The target was a carrier domain-containing protein from Roseobacteraceae.

Target sequence: MCIQKIKSITADILFLDDPAEIEDAKPFEDIGFTSIDFIDLCYELQQQIDPRIKPEELWPVNHFSTDPTLFADGKWTKTGWSRVQTALDIEADDPLPPQQLTRYWTPAFCAKQVEAVIGG

Starting nanobody, numbered sequentially along the chain: QVQLAESGGGLVQAGGSLRLSCAASGRTENVFINGWFRQAPGKERDFVAGILLKSGKTYYADSVKGRFTITRDNYKNTLYLQMDSLKPEDTAVYYCKGYEALGLPPDYREVWGQGTLVTVSS

In silico complex, binder last:
């Protein structure tokens, strides 16, 4: 449903002919997404799906990292890491720095976040 | 830190034209400006026009299609809104909107301008 539209938009942004080339679980960073591509993706989602879709809805890690009870001194607190694990469905025990979490930014995760906005 | 600033607003008669500009100040290399919004007194802020950064594809609110044109100068990192055939109902504070990249994608936040008043008299 949303995943197919996200793959279509992603393929258009990357100038690919076939949305099926976009793998649900493959990180956007592995298919060459830049900051401009992500901004355009968010914009297209707002136009084509729901104007309530915002960057912080699509990637909550940024929001968590601004809260000092969750992220302090360059590290996740125990509570902060628990929030990240829940949001990204991560089972790993050891906290990962924010720059290593972009591996979880996938078309499937994007679809999950978009559906949460629509259902809200 | 990063601030967006609109200019070009003012008073104009119905049927007239105005051109709005929006630019970033401060550390601008990671700032991308791509949308115009407006807020009439007592109303919510409404979408007016937007432009994709890579392809240049444009979107317009139905109420302004054919009268307004959004453009972006990538070299100057400046966003424009050409407003033609203005009507009294276009009276509003106009805001530009953009994004500041905070690191690797998808790490960014929205940034907004302070607004410029456009008044269209009949």
């Amino acid at each position: 449903m949303c995943i197919q539209k996200i793959k279509s938009i992603t393929a258009d942004i990357l100038f690919l002919d076939d949305p099926a080339e976009i793998e649900d679980a493959k990180p956007f960073e592995d298919i060459g997404f830049t900051s401009i591509d992500f901004i355009d993706l968010c914009y297209e989602l707002q136009q084509q799906i729901d104007p309530r879709i915002k960057p912080e809805e699509l990637w909550p890690v940024n929001h968590f990292s601004t809260d000092p009870t969750l992220f302090a001194d360059g590290k996740w607190t125990k509570t902060g890491w628990s929030r990240v694990q829940t949001a990204l469905d991560i089972e790993a025990d050891d906290p990962l720095p924010p720059q290593q979490l972009t591996r979880y930014w996938t078309p499937a995760f994007c679809a999950k976040q978009v559906e949460a906005v629509i259902g809200g | 830190q990063v601030q967006l600033a609109e200019s070009g607003g003012g008073l104009v008669q119905a049927g007239g034209s105005l051109r709005l500009s929006c630019a970033a100040s401060g550390r601008t290399e990671n700032v991308f400006i791509n949308g115009w919004f407006r807020q009439a007194p007592g109303k919510e802020r409404d979408f007016v026009a937007g432009i994709l950064l890579k392809s240049g594809k444009t979107y317009y609110a139905d109420s302004v299609k054919g009268r307004f044109t959004i453009t972006r100068d990538n070299y100057k990192n400046t966003l424009y809104l050409q407003m033609d055939s203005l009507k009294p109902e276009d009276t509003a504070v106009y805001y530009c909107k953009g994004y500041e990249a905070l690191g690797l994608p998808p790490d960014y936040r929205e940034v907004w301008g302070q607004g410029t008043l456009v008044t269209v008299s009949s």

All structures and binding effects described here are model predictions, and experiments might show otherwise.

## Candidate 1: Leu52Ile and Leu53Arg

The swaps Leu52Ile and Leu53Arg, in the binder's CDR2, brought a predicted loss in complex formation. Ile52 lay against target Asp40, Tyr43 and Glu44, as leucine had. Arg53 kept the backbone hydrogen bond to target Asp40 and the contact with Ile36, but no longer reached Ile39. Despite some new contacts elsewhere, binder Phe32 also left target Ile39, and binder Lys57 lost its salt bridge to Glu44. A charged side chain may have covered the two isoleucines poorly, and the starting design remained the current lead.

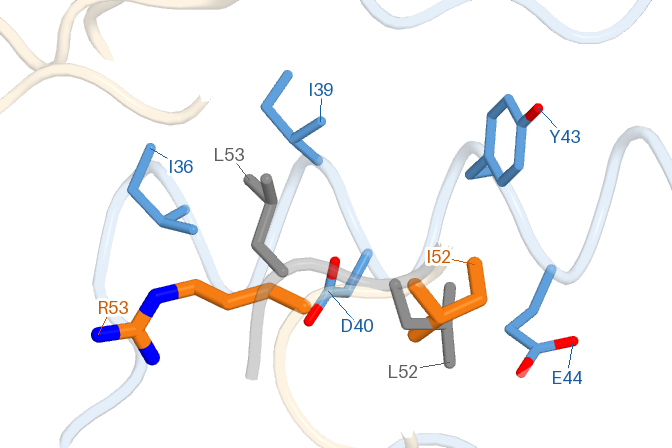
Leu52Ile and Leu53Arg beside target Ile36, Ile39, Asp40, Tyr43 and Glu44, with old side chains in gray, new ones in orange and target residues in blue. Only one of the repeated predictions is pictured each time, with dashes for its possible hydrogen bonds; the text counts only contacts that most of the models share.

## Candidate 2: Leu53Glu and Pro105Leu

With Leu53Glu in CDR2 and Pro105Leu in CDR3, the binder likely ranked below the current lead. Like arginine, Glu53 stayed on target Ile36 but lost Ile39, as did binder Phe32. Leu105 only grazed target Ser35 and Thr102, whereas proline had rested on Thr34 and Ser35. The similar behaviour of opposite charges at position 53 suggested that lost hydrophobic contact mattered more than the sign of the charge.

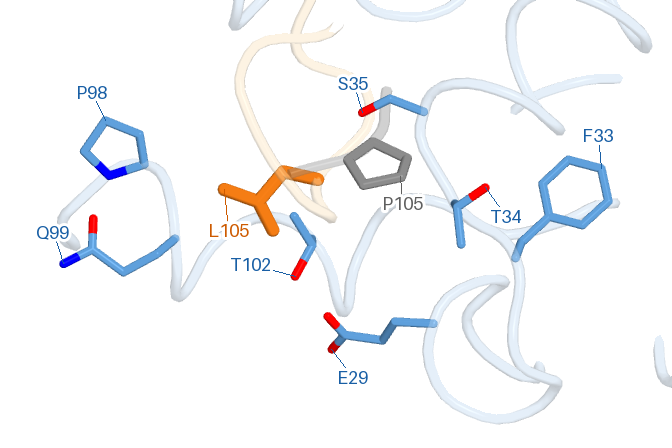
Pro105Leu near target Thr34, Ser35 and Thr102.

## Candidate 3: Lys54Tyr and Lys57Arg

The variant carrying Lys54Tyr and Lys57Arg, both in CDR2, was predicted to bind the target far worse. Binder Lys54 had formed a salt bridge with target Asp37, touched Phe15 and hydrogen-bonded through its backbone to Asp40, while Lys57 had paired with Glu44. The new complex could not be modelled reliably. Since arginine preserves a positive charge and tyrosine does not, the swap at position 54 was the more plausible cause on this acidic surface.

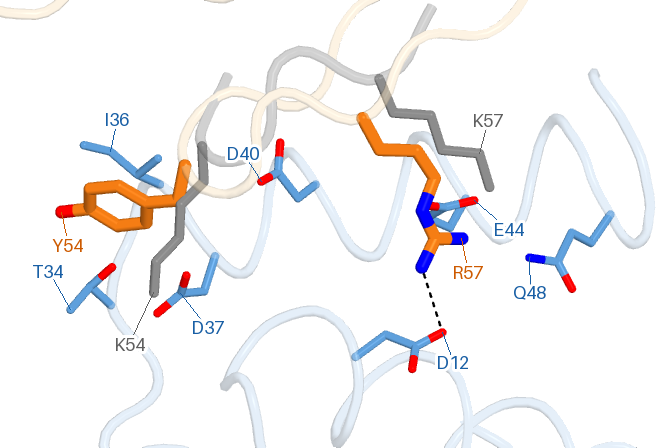
Lys54Tyr and Lys57Arg near target Asp37, Asp40 and Glu44.

## Candidate 4: Phe32Leu and Asp107Ser

The computed consequence of Phe32Leu in CDR1 and Asp107Ser in CDR3 was a large loss of binding. Leu32 retained phenylalanine's contacts with target Ile36 and Ile39. Ser107 still touched target Asn62 but lacked the hydrogen bond that aspartate had made to it. That bond may have helped to position CDR3, although so small a change in contacts did not fully explain the size of the loss.

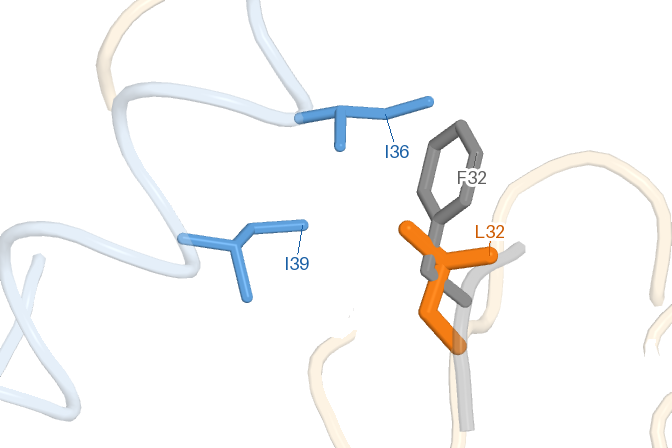
Phe32Leu beside target Ile36 and Ile39.

## Candidate 5: Pro105Leu and Tyr108Arg

With Pro105Leu and Tyr108Arg in CDR3, the binder was expected to fall below the current lead. Leu105 kept proline's contacts with target Thr34 and Ser35 and added Phe33. Arg108 lay on target Phe38, Ile39 and Pro55 but lost tyrosine's contact with Cys42. Placing a charged group on this nonpolar patch was probably costly.

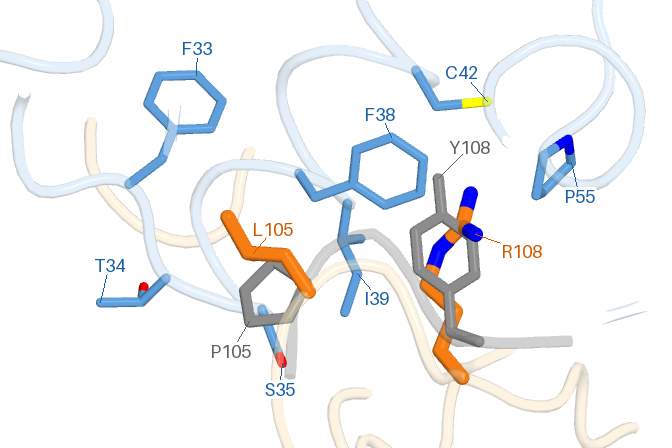
Pro105Leu and Tyr108Arg among target Phe33, Thr34, Ser35, Phe38, Ile39, Cys42 and Pro55.

## Candidate 6: Asn34Tyr and Pro105Gln

The variant with Asn34Tyr in CDR1 and Pro105Gln in CDR3 was predicted to bind less well. Tyr34 rested on target Tyr43, as asparagine had. Gln105 preserved the contacts with target Thr34 and Ser35 and added hydrogen bonds to the backbone of Phe33 and Ser35. The contacts thus did not explain the decline, though new hydrogen bonds can yield little when they merely replace bonds to water.

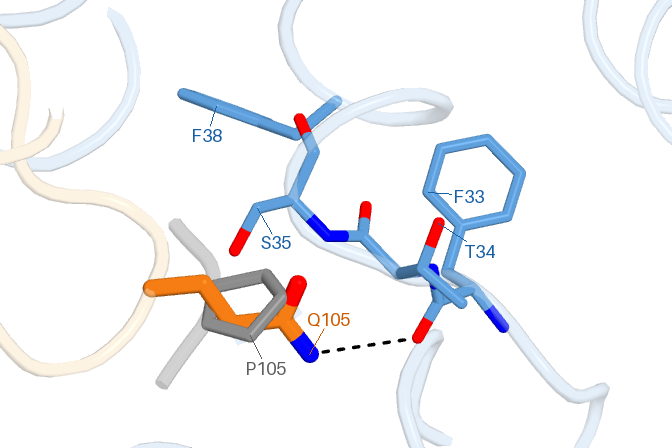
Pro105Gln beside target Phe33, Thr34 and Ser35.

## Candidate 7: Tyr99Phe and Tyr108Arg

Tyr99Phe and Tyr108Arg, both in CDR3, led to a predicted loss of affinity. Binder Phe99 held target Ile39 but gave up Pro55. Arg108 retained only Pro55, leaving target Phe38, Ile39 and Cys42, and binder Pro105 slipped off Ser35. This thinner packing strengthened the inference that the patch beneath position 108 preferred a nonpolar partner.

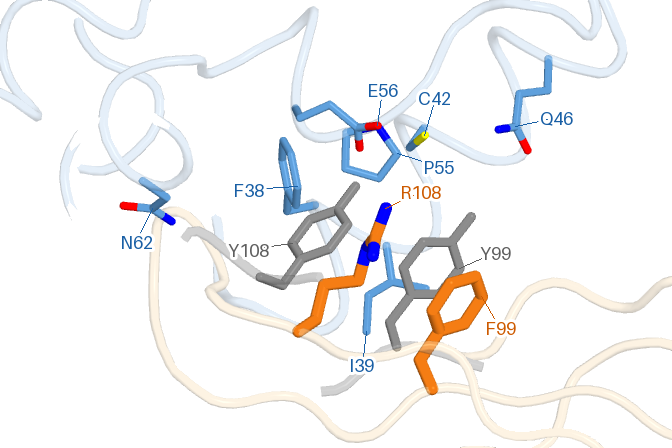
Tyr99Phe and Tyr108Arg near target Phe38, Ile39, Cys42 and Pro55.

## Candidate 8: Asn34Leu and Ala101Arg

With Asn34Leu in CDR1 and Ala101Arg in CDR3, the binder likely placed below the current lead. Leu34 kept the contact with target Tyr43, and Arg101 hydrogen-bonded to target Ser35, which alanine had scarcely reached. The contacts offered no clear reason for the result. Both leucine and tyrosine at binder position 34 had now accompanied a decline, so extra hydrophobic bulk there showed no benefit.

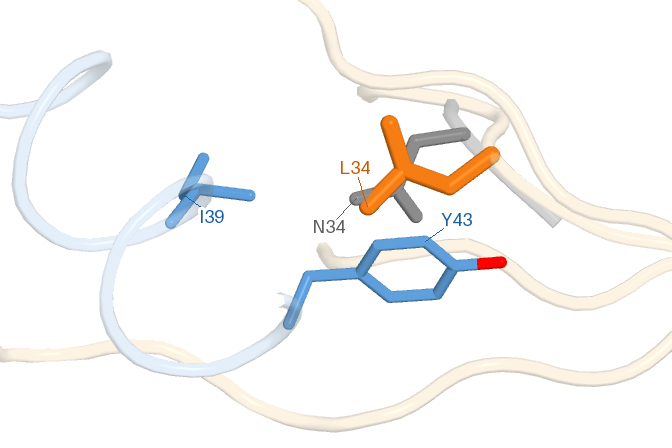
Asn34Leu beside target Ile39 and Tyr43.

## Candidate 9: Leu53Ile and Pro105Gly

The variant combining Leu53Ile in CDR2 with Pro105Gly in CDR3 was expected to bind about as well as the current lead, which was retained. Unlike the charged replacements, Ile53 covered both target Ile36 and Ile39, and it kept the backbone bond to Asp40. Gly105 exchanged proline's packing for a backbone hydrogen bond to target Ser35. Binder Gly103 also bonded to Ser35, Pro106 reached Thr102, and Tyr108 bonded to the backbone of Phe38. Position 53 seemed to accept another branched hydrophobic residue, while CDR3 may have compensated for the missing ring.

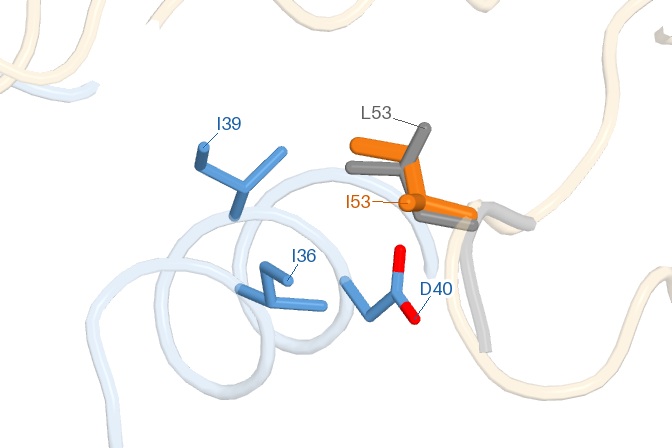
Leu53Ile beside target Ile36, Ile39 and Asp40.

## Candidate 10: Gly50Ala and Leu52Phe

For Gly50Ala and Leu52Phe in CDR2, the predicted consequence was a large loss in complex formation. The backbone of binder Gly50 had hydrogen-bonded to target Tyr43, and Leu52 had fitted against Asp40, Tyr43 and Glu44. No dependable binding arrangement emerged for the variant. Both swaps added volume against the same target helix, so crowding was a reasonable explanation, though neither could be singled out.

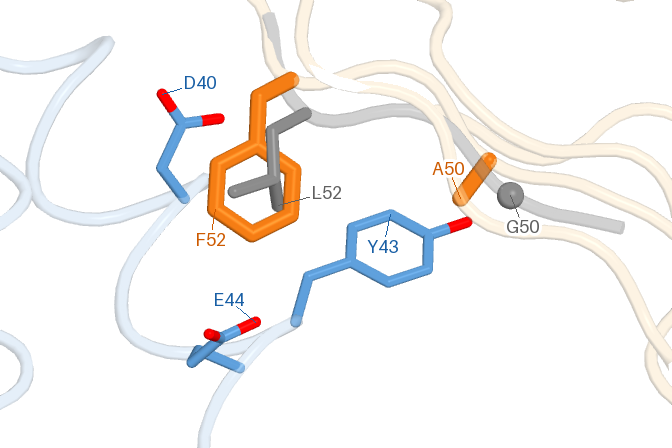
Gly50Ala and Leu52Phe facing target Asp40, Tyr43 and Glu44.

## Candidate 11: Pro106Gly and Tyr108Val

With Pro106Gly and Tyr108Val in CDR3, the binder likely ranked above the current lead. Gly106 gave up proline's packing on target Phe38, Trp59 and Trp105, and instead made a backbone hydrogen bond to Asn62. Val108 lost target Cys42 but covered Phe38, Ile39 and Pro55 with a compact, uncharged side chain. Elsewhere, binder Phe47 gained target Tyr43 and binder Lys54 gained Ile36, while Pro105 loosened from Ser35. Smaller residues and a freer backbone may have let the loop settle more favorably. Both swaps were carried forward.

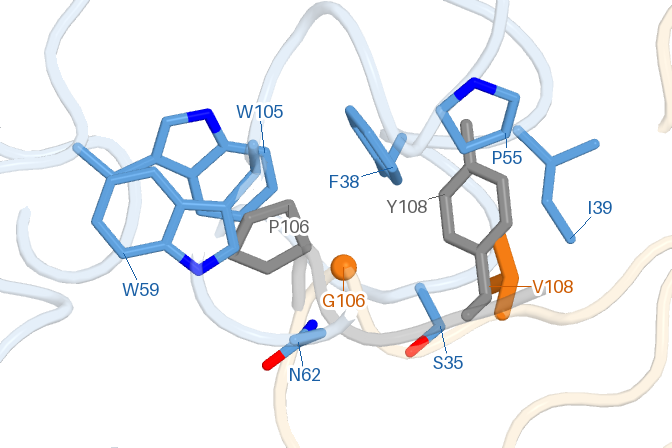
Pro106Gly and Tyr108Val among target Phe38, Ile39, Pro55, Trp59, Asn62 and Trp105.

## Candidate 12: Tyr59Asn and Pro105Leu

The variant with Tyr59Asn in CDR2 and Pro105Leu in CDR3 was computed to bind the target better. Binder Tyr59 had lain along target Tyr43, Glu44 and Gln47 and hydrogen-bonded to Glu44, whereas asparagine only brushed Tyr43 and Gln47. In contrast, Leu105 packed against target Glu29, Thr34 and Trp105, where proline had been only loosely engaged. Binder Lys97, Tyr99 and Glu110 gained hydrogen bonds to target Gln46, while Phe47 and Gly50 lost their hold on Tyr43 and Lys54 left Ile36.

Pro105Leu had earlier appeared in poorer candidates, so any benefit may have depended on the remodelled CDR3 or been masked by its previous partners. This design became the current lead.

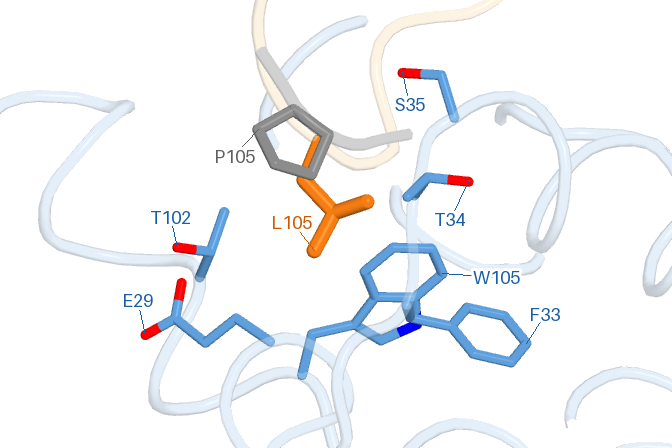
Pro105Leu near target Glu29, Thr34 and Trp105.

## Candidate 13: Asn34Asp and Glu110Leu

Asn34Asp in CDR1 and Glu110Leu in CDR3 gave a modelled loss of binding. Asp34, like asparagine, hardly met target Ile39 and Tyr43. Binder Glu110 had hydrogen-bonded to target Gln46, formed a salt bridge with the target's Lys54 and touched Pro55, but leucine made no lasting contact. Binder Lys97 and Tyr99 also lost Gln46, while Gly50 and Asn59 bonded to target Tyr43. Removing the glutamate's polar interactions may have been responsible, as may adding a negative charge near an acidic helix.

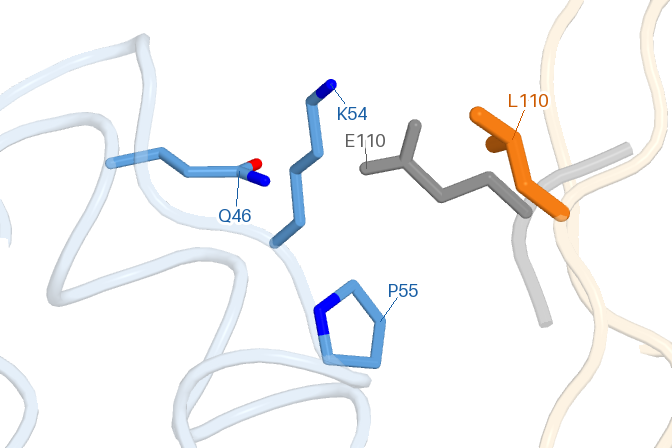
Glu110Leu near target Gln46, Lys54 and Pro55.

## Candidate 14: Phe32Tyr and Leu104Thr

With Phe32Tyr in CDR1 and Leu104Thr in CDR3, the binder likely ranked alongside the current lead, and neither swap was adopted. Tyr32 preserved the packing on target Ile36 and Ile39. Thr104 left leucine's partners, target Pro98 and Gln99, and lay only loosely near Ser35 and Asn62. Unless the effects cancelled, the added hydroxyl was tolerated and the leucine contacts contributed little.

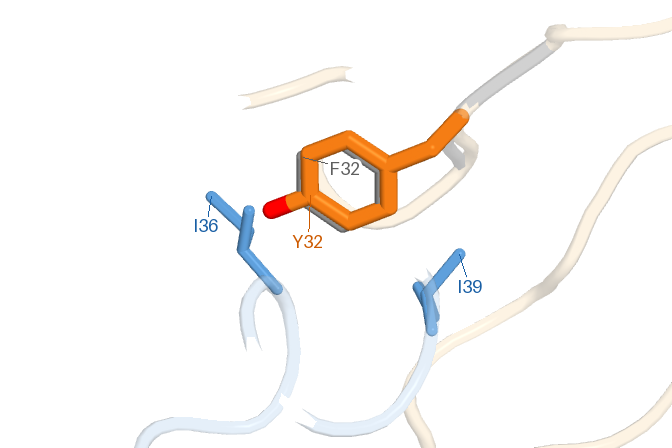
Phe32Tyr beside target Ile36 and Ile39.

## Candidate 15: Phe32Leu and Gly103Pro

The variant carrying Phe32Leu in CDR1 and Gly103Pro in CDR3 was predicted to bind more tightly. Leu32 again covered target Ile36 and Ile39, and neither glycine nor proline at binder position 103 made steady contact. The hydrogen bonds to target Gln46 disappeared. In their place, binder Gly50 and Asn59 bonded to target Tyr43, and binder Lys54 to the backbone of Ile13.

Proline may have helped indirectly by restricting the loop, although its effect was not isolated. The presence of Leu32 here also suggested that Asp107Ser had been the more damaging swap in candidate 4. Both new swaps entered the current lead.

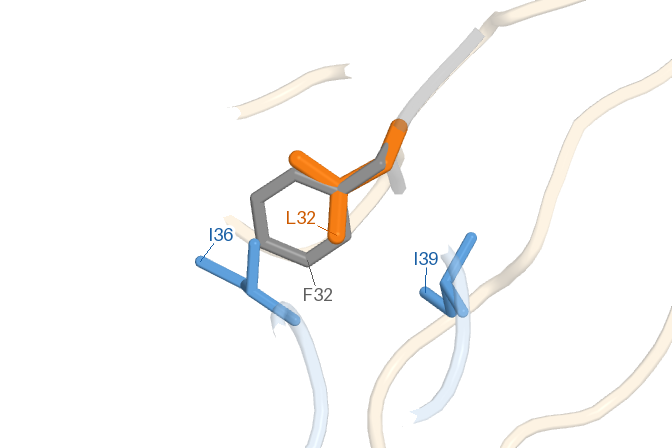
Phe32Leu against target Ile36 and Ile39.

## Candidate 16: Leu53Ser and Leu105Pro

The predicted result of Leu53Ser in CDR2 and Leu105Pro in CDR3 was weaker complex formation. Ser53 added a hydrogen bond to target Asp40 but abandoned Ile36 and Ile39. Pro105 kept target Thr102, Trp105 and the backbone bond to Asn62, yet lost Glu29 and Thr34. Binder Lys54 lost its bonds to target Ile13 and Asp40, and Gly106 its bond to Asn62. The gains, including a salt bridge from binder Lys57 to target Glu44, apparently did not offset these losses, and the current lead stood.

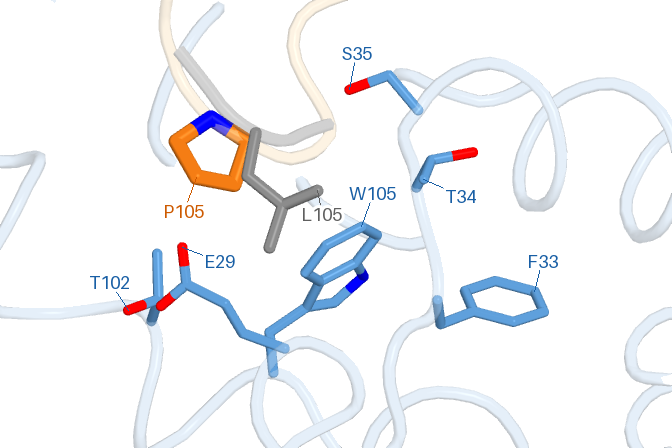
Leu105Pro near target Glu29, Thr34, Thr102 and Trp105.

## The resulting design

Candidate 15 was the best overall, carrying Phe32Leu, Tyr59Asn, Gly103Pro, Pro105Leu, Pro106Gly and Tyr108Val. It was predicted to bind far better than the starting nanobody, with a confidently modelled interface.

Final sequence: QVQLAESGGGLVQAGGSLRLSCAASGRTENVLINGWFRQAPGKERDFVAGILLKSGKTNYADSVKGRFTITRDNYKNTLYLQMDSLKPEDTAVYYCKGYEALPLLGDVREVWGQGTLVTVSS

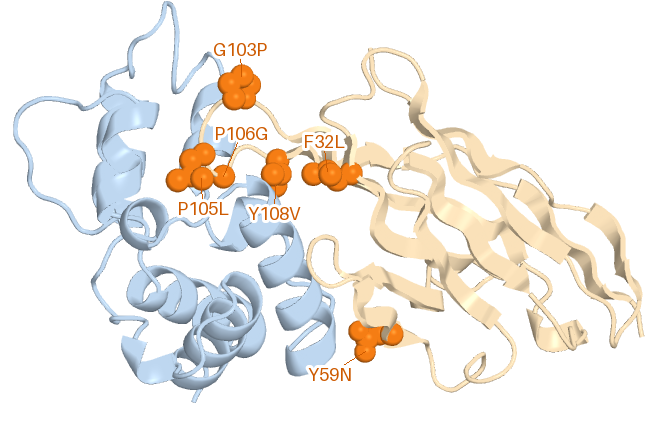
The whole final complex, with the target in pale blue, the binder in pale orange and side chains that differ from the start as orange spheres.

Because the swaps came in pairs, preferences at individual positions remained inferences. The predictions favored hydrophobic cover for target Ile36 and Ile39, supplied by leucine or an aromatic residue at binder position 32 and by leucine or isoleucine at 53. The adjoining patch of target Phe38, Ile39 and Pro55 suited a compact nonpolar residue at binder position 108, supported by Tyr99. Along the target helix, the predictions favored binder Lys54 opposite Asp37, with Gly50, Leu52 and Asn59 fitted around Tyr43. In CDR3, they favored Pro103, Leu105 reaching target Thr34 and Trp105, Gly106 offering its backbone to Ser35 and Asn62, and Asp107 retained beside Asn62.

The changes to avoid, by the same predictions, were charged or small polar residues at binder position 53, arginine at 108, added bulk at 50 and 52 together, and loss of the positive charge at 54. No replacement of binder Asn34 appeared in an improved design, and extra hydrogen bonds did not reliably make up for lost hydrophobic packing.